Researcher: A phenylalanine on a loop of the target, a bacterial regulatory protein, lies against a cluster of aromatic side chains from our nanobody.

The target sequence, possibly a single domain, is: MRQKLLHTGFSNYVLIDKIIAIMNSDSAPVKRMIINGKKDGNVLDVTHGRKTKSVIVLENRQLLLSAINTDKLAERISKELIVSREEEGKNV

The starting nanobody is: QVQLQESGGGLVQAGGSLRLSCAVSGSIFYIDIMGWYRQAPGKQREFVASIASGGITNYRDSVKGRFTISRDNAKNTVYLQMNSLKPEDTAVYYCNADLFLRDSDDDEVSYWGQGTQVTVSS

Predicted complex (target, then binder):
Amino acid sequence: MRQKLLHTGFSNYVLIDKIIAIMNSDSAPVKRMIINGKKDGNVLDVTHGRKTKSVIVLENRQLLLSAINTDKLAERISKELIVSREEEGKNV
Amino acid sequence: QVQLQESGGGLVQAGGSLRLSCAVSGSIFYIDIMGWYRQAPGKQREFVASIASGGITNYRDSVKGRFTISRDNAKNTVYLQMNSLKPEDTAVYYCNADLFLRDSDDDEVSYWGQGTQVTVSS
């Protein structure tokens, strides 16, 4: 099994199997999560000064802020997770 | 306004080599990923290779070891060195870039070139 990487913008990568959630940053609750995470030292900001479009919740509870929107991140994950369904559809 | 211009396609005999180039011009803040796709007649467009600004590459399995992607970030140009070409590599090759525009807070957008023909004769 190859370890799969998600490109989160500006040559920053996250191991896909270490992602718990990917959230749109537009809502007040998510914006408050970011503020609280900054107070706690739990934020990795990789937006490079562009507007935050998504928050990636990592397995270690850190929040990664990305300038890549959630639809684009989901698209990239789908390309990286082209998983063969051979075990499910295979009679062995 | 962003333009991608491919060059370097042509006719080559099997076993030969070609080098494709694609220059990206326009009001660009940052280019995250550049890449190449190809489409043969009657087939769906398929991924060939990609390179991120930090140099991480990805290749379609059938071209691995024969094709090398590289980029020159100062020139906003991506290259595809194609060696040991086979007739099945015959296709229109399209340049692709995921980038942020300058002076915009809009999303990262994918841009495509017009394509360059590569023909490999047996």

What surrounds that ring?

Modeller: Numbering sequentially along each chain, it is the target's Phe10, met by the binder's Phe29 and Tyr30 in CDR1 and Phe100 in CDR3. The acidic CDR3 also reaches the target's Arg50, Lys53, Lys72 and Arg76. All structures and binding effects here are computed, so treat them as plausible estimates rather than measurements.

Researcher: What happens with isoleucine in place of the binder's Phe29, alanine in place of Asp32 and tyrosine in place of Asp107?

Modeller: On the target, Phe29 touches Phe10 and Arg50, Asp32 meets His7, Gly9 and the Phe10 backbone, and Asp107 bonds to Lys53 and Asn69. The modelled interaction gets far weaker. No reliable pose emerges, and no single mutation can be blamed. The starting design remains the parent, the best so far.

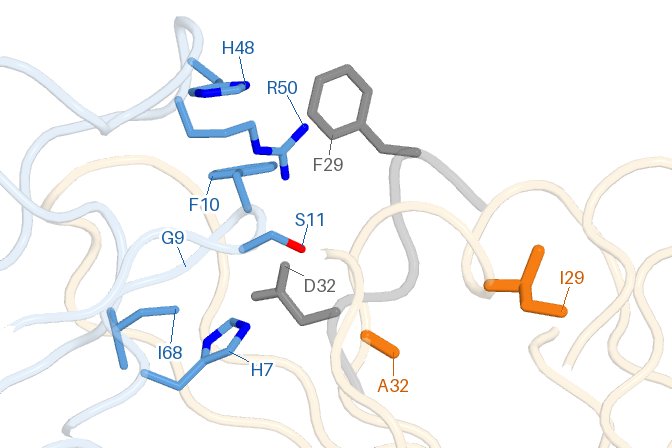
Alanine in place of Asp32 and isoleucine in place of Phe29, overlaid on the parent's pose near target His7, Phe10 and Arg50, with old side chains gray, new ones orange and target residues blue. These views use one predicted model apiece and draw its polar contacts as dashes; the discussion ignores those that don't recur across predictions.

Researcher: And leucine in place of Phe29, histidine in place of Tyr30 and aspartate in place of Ser104?

Modeller: Both rings rest on target Phe10, while Phe29 and the Ser104 backbone contact target Arg50. Predicted binding is about the same. Leucine loses Phe10 but the other contacts persist, suggesting some tolerance here. The parent stays.

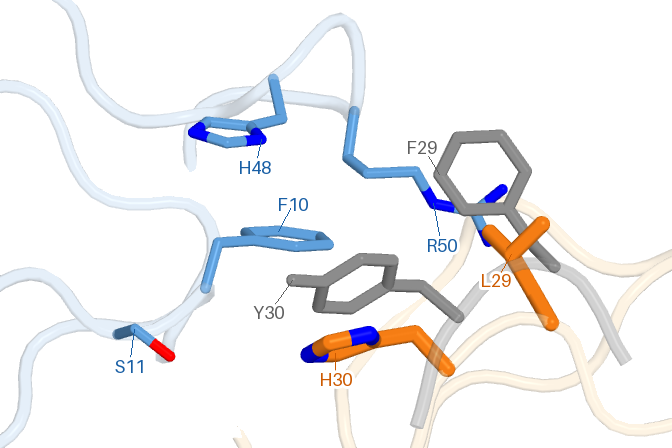
Leucine in place of Phe29 and histidine in place of Tyr30, near target Phe10 and Arg50.

Researcher: What about threonine in place of Ile33?

Modeller: Ile33, in CDR1, leans against target His7. The modelled interaction weakens, so isoleucine stays. Threonine hydrogen-bonds to His7 and contacts appear elsewhere, but these apparently cannot replace the nonpolar packing.

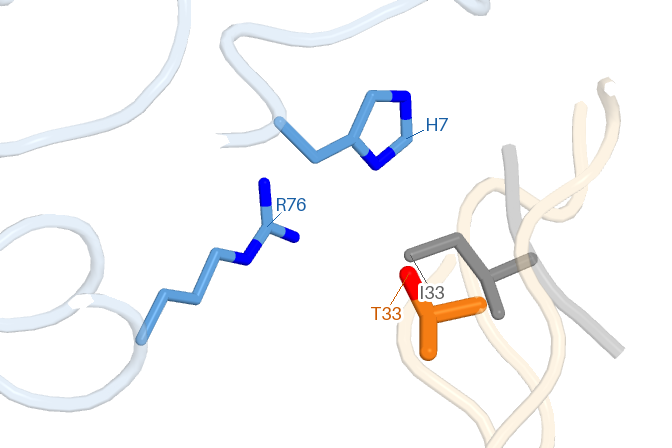
Threonine in place of Ile33, near target His7 and Arg76.

Researcher: Serine in place of Asp98?

Modeller: This CDR3 aspartate forms a salt bridge with target Arg76. The design is predicted to bind more weakly and is dropped. Serine only grazes target Lys72 and Arg76, probably lacking the charge and reach this basic helix favors.

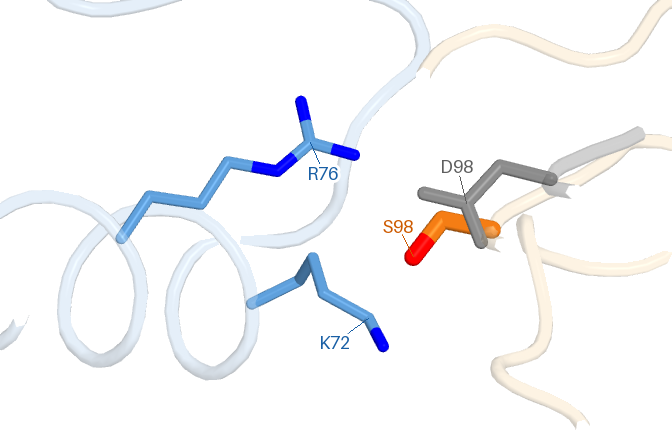
Serine in place of Asp98, near target Lys72 and Arg76.

Researcher: Phenylalanine in place of Tyr30?

Modeller: Tyr30 lies against target Phe10. The modelled interaction hardly changes, and the parent stands. Phenylalanine keeps that contact, so the hydroxyl looks dispensable.

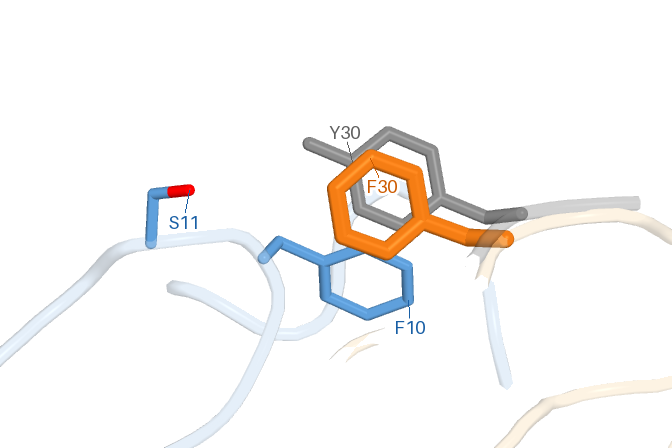
Phenylalanine in place of Tyr30, near target Phe10 and Ser11.

Researcher: How does glutamate in place of Asp107 fare?

Modeller: Asp107 pairs with target Lys53 and hydrogen-bonds to target Asn69. Computed strength holds level, so aspartate stays. The pose shifts, and glutamate keeps only the Asn69 bond. New packing of binder Ile33 against target Arg76 may compensate.

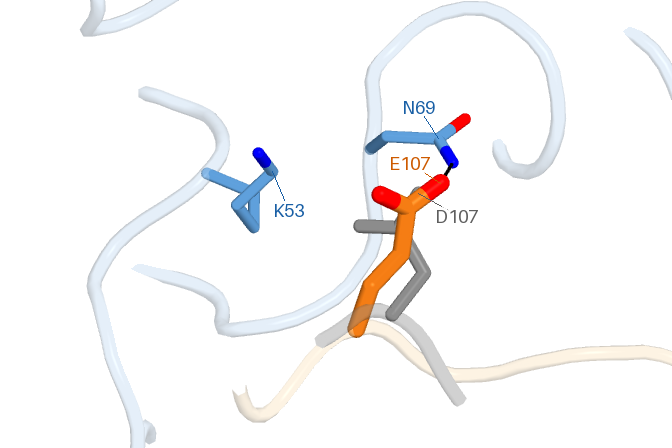
Glutamate in place of Asp107, near target Lys53 and Asn69.

Researcher: Aspartate in place of Ser53?

Modeller: Ser53, in CDR2, hydrogen-bonds to target Ser11. The modelled interaction gets stronger, making this design the parent. Aspartate bonds to target His7 and to both the side chain and backbone of Ser11. Its carboxylate likely suits these clustered hydrogen-bond donors better than a lone hydroxyl.

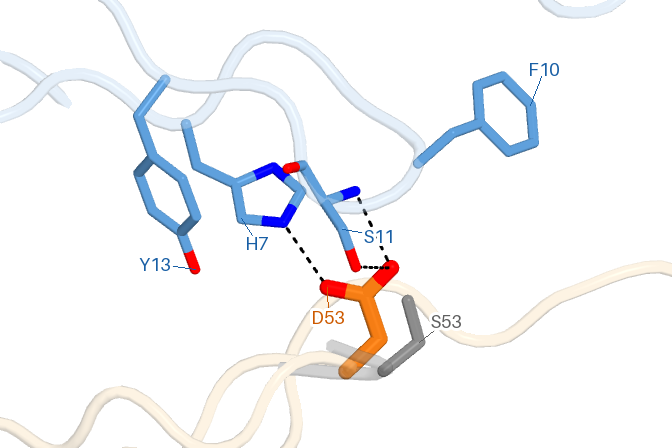
Aspartate in place of Ser53, near target His7 and Ser11.

Researcher: Serine in place of Asp53, together with tyrosine in place of Gly54?

Modeller: Asp53 holds that network, while Gly54 just brushes target Ser11. Predicted binding becomes much weaker, and neither mutation is kept. Tyrosine rests against Ser11, but serine retains only its original bond. Losing the network probably hurts, and the size of the drop hints that the bulky ring does too.

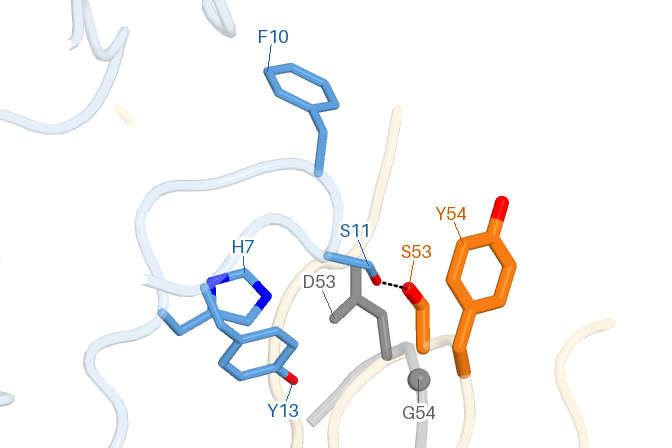
Serine in place of Asp53 and tyrosine in place of Gly54, near target His7, Ser11 and Tyr13.

Researcher: What about aspartate in place of Ser104 alone?

Modeller: Ser104 reaches target Arg50 through its backbone. There is no real change in the modelled interaction, so the parent stays. Aspartate makes the same bond, which needs no particular side chain.

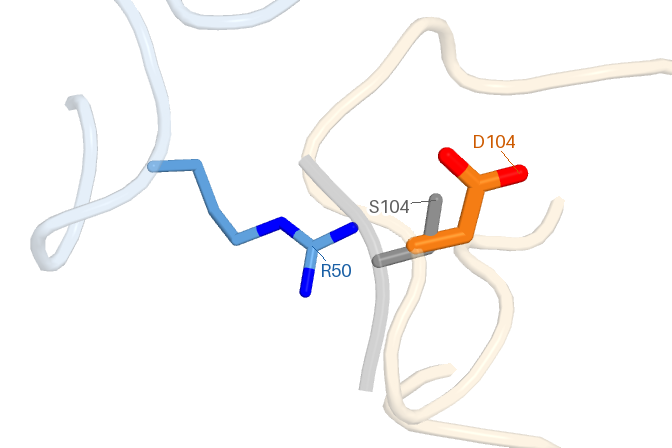
Aspartate in place of Ser104, near target Arg50.

Researcher: Lysine in place of Arg102, with glutamate in place of Ser104?

Modeller: Arg102, also in CDR3, has no steady partner, and Ser104 has that backbone bond. The pair strengthens the modelled interaction and is carried forward. Lysine skims target Arg50, while glutamate lies against it and bonds backbone to backbone with target Lys51. The backbones of binder Asp103 and Asp106 now engage Arg50 too, although binder Phe100 leaves target Ile68. The loop may be better seated, but neither mutation can take sole credit.

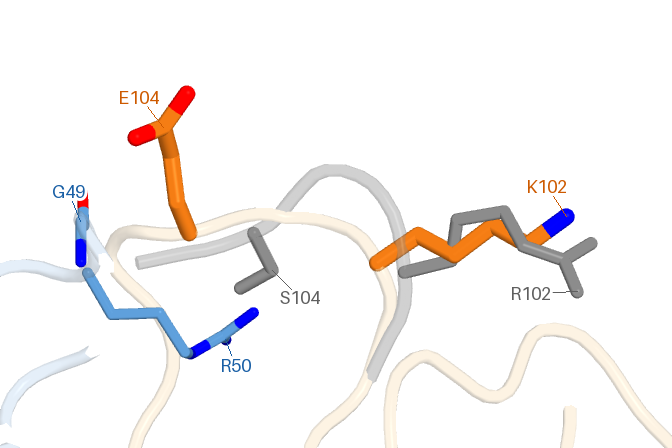
Glutamate in place of Ser104 and lysine in place of Arg102, near target Gly49 and Arg50, with the old binder overlaid on the new pose.

Researcher: Tryptophan in place of Phe100?

Modeller: Phe100 nestles among target Phe10, Arg50 and Ala67. The modelled interaction is far weaker, so phenylalanine stays. Tryptophan keeps those partners and adds target Ile68, but the backbone bonds from binder Glu104 to target Lys51 and binder Asp106 to Arg50 disappear, with Glu104 bonding to Arg50 instead. The larger ring may distort the loop.

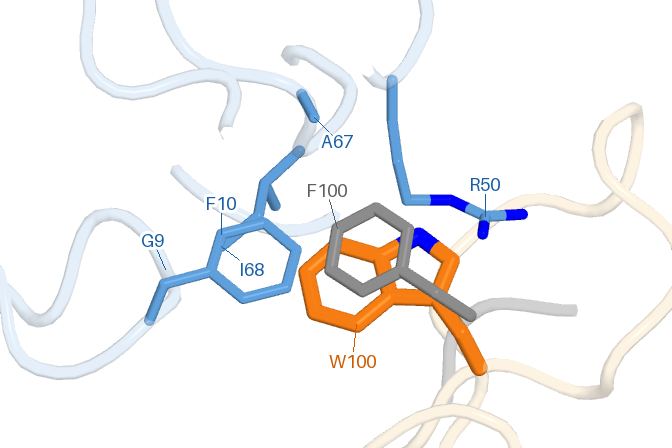
Tryptophan in place of Phe100, near target Phe10, Arg50, Ala67 and Ile68.

Researcher: Glutamine in place of Leu101, plus isoleucine in place of Asp106?

Modeller: Both existing residues bond to target Arg50 through their backbones. Predicted strength is essentially unchanged, and the parent stands. Glutamine keeps its bond, while isoleucine's goes, along with some neighboring backbone bonds. The contacts don't explain why this costs so little.

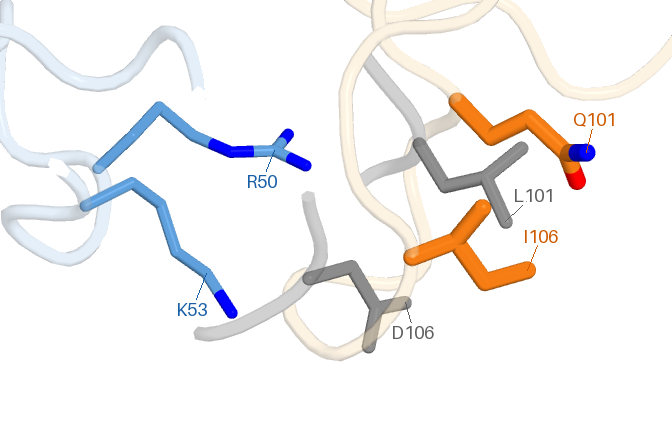
Isoleucine in place of Asp106 and glutamine in place of Leu101, near target Arg50 and Lys53.

Researcher: Glutamate in place of Asp105?

Modeller: In this parent, the Asp105 backbone bonds to target Lys53. The modelled interaction comes out similar, so aspartate remains. Glutamate preserves the bond, and its extra length seems immaterial.

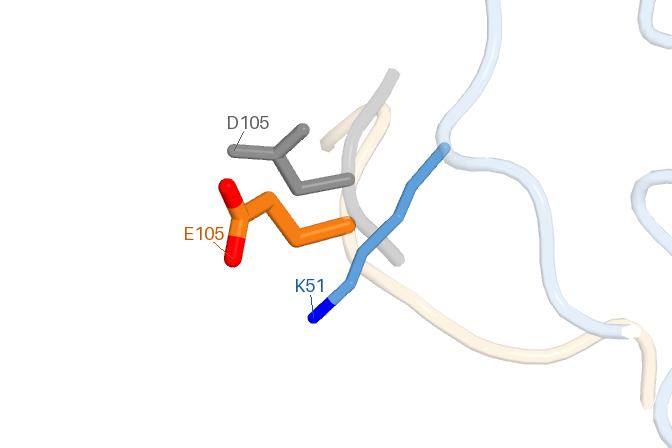
Glutamate in place of Asp105, near target Lys51.

Researcher: What of serine in place of Gly54, lysine in place of Asn58 and aspartate in place of Leu101?

Modeller: In CDR2, Gly54 scarcely reaches target Ser11 and Asn58 has no stable contact. Leu101 has its backbone bond to target Arg50. A stronger modelled interaction makes this the new parent. Serine packs against and hydrogen-bonds to target Tyr13, lysine pairs with target Glu80, and aspartate adds a salt bridge to Arg50. Each plausibly helps, though their contributions cannot be separated.

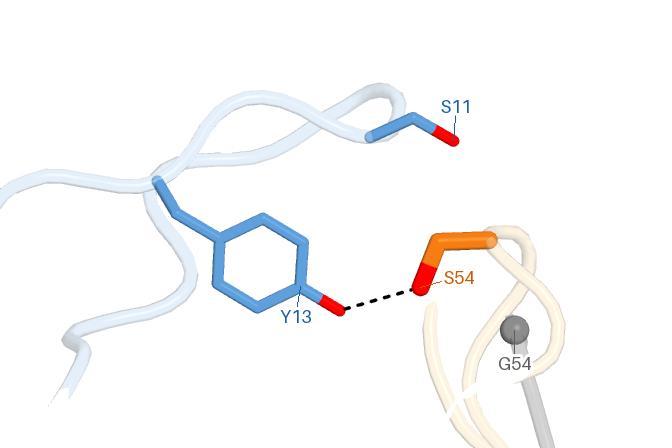
Serine in place of Gly54, near target Ser11 and Tyr13.

Researcher: Phenylalanine in place of Asp103, with aspartate in place of Ser110?

Modeller: The Asp103 backbone bonds to target Arg50, and Ser110, late in CDR3, to target Lys72. Computed binding barely moves, so neither is kept. The backbone bond survives and Asp110 forms a salt bridge with Lys72, perhaps worth little more than the hydrogen bond it replaces.

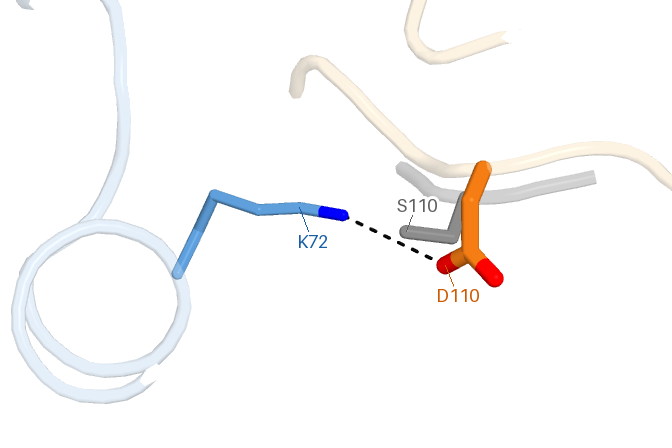
Aspartate in place of Ser110, near target Lys72.

Researcher: Valine in place of Ile33, with asparagine in place of Asp107?

Modeller: Ile33 contacts target His7, and Asp107 holds target Lys53 and Asn69. The modelled interaction weakens sharply. Valine hardly reaches His7, asparagine keeps only a hydrogen bond to Lys53, and several CDR3 links to target Arg50 and Lys51 vanish. Lost packing, lost charge or both could be responsible.

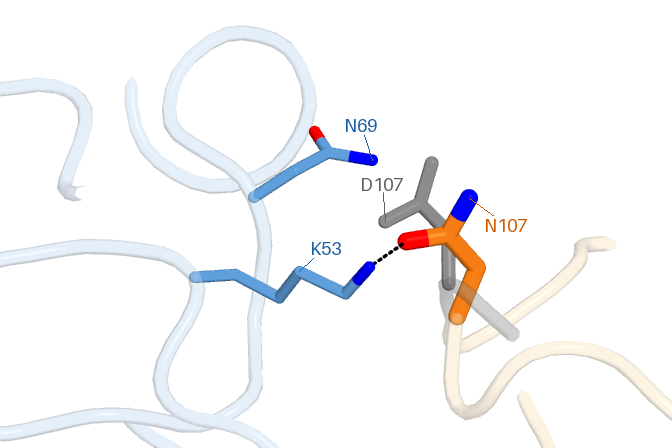
Asparagine in place of Asp107, near target Lys53 and Asn69.

Researcher: Which design is best overall?

Modeller: The current parent, carrying Asp53, Ser54, Lys58, Asp101, Lys102 and Glu104, whose modelled interaction is far stronger than the starting design's. Its sequence is: QVQLQESGGGLVQAGGSLRLSCAVSGSIFYIDIMGWYRQAPGKQREFVASIADSGITKYRDSVKGRFTISRDNAKNTVYLQMNSLKPEDTAVYYCNADLFDKDEDDDEVSYWGQGTQVTVSS

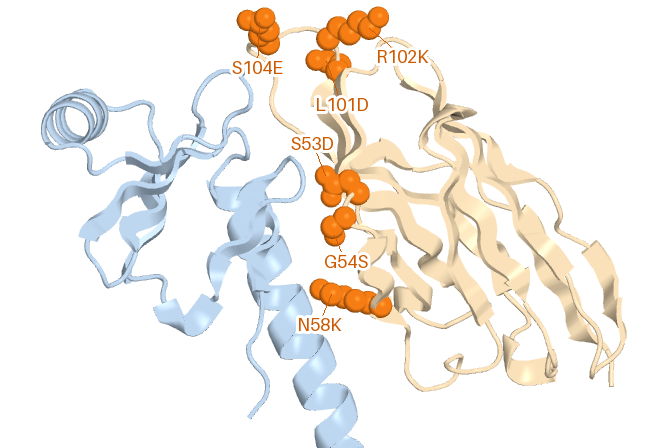
The final complex, with the target pale blue, the binder pale orange and side chains that differ from the start as orange spheres.

Researcher: So what does this target want from a binder?

Modeller: The predictions favor closely fitted nonpolar residues: phenylalanine at binder position 100 against target Phe10 and Arg50, and isoleucine at 33 against target His7. They also favor carboxylates, at 53 for target His7 and Ser11, at 98 for target Lys72 and Arg76, and probably at 107 near target Lys53 and Asn69. Binder Ser54, Lys58 and Asp101 are supported only as a group, as are Lys102 and Glu104.

Binder position 30 accepts other rings, and 103 and 105, which make backbone contacts, tolerate the substitutions tried. The predictions argue against tryptophan at 100, a smaller residue at 33 or serine at 98, and, less certainly, against bulk at 54 or losing the charge at 107.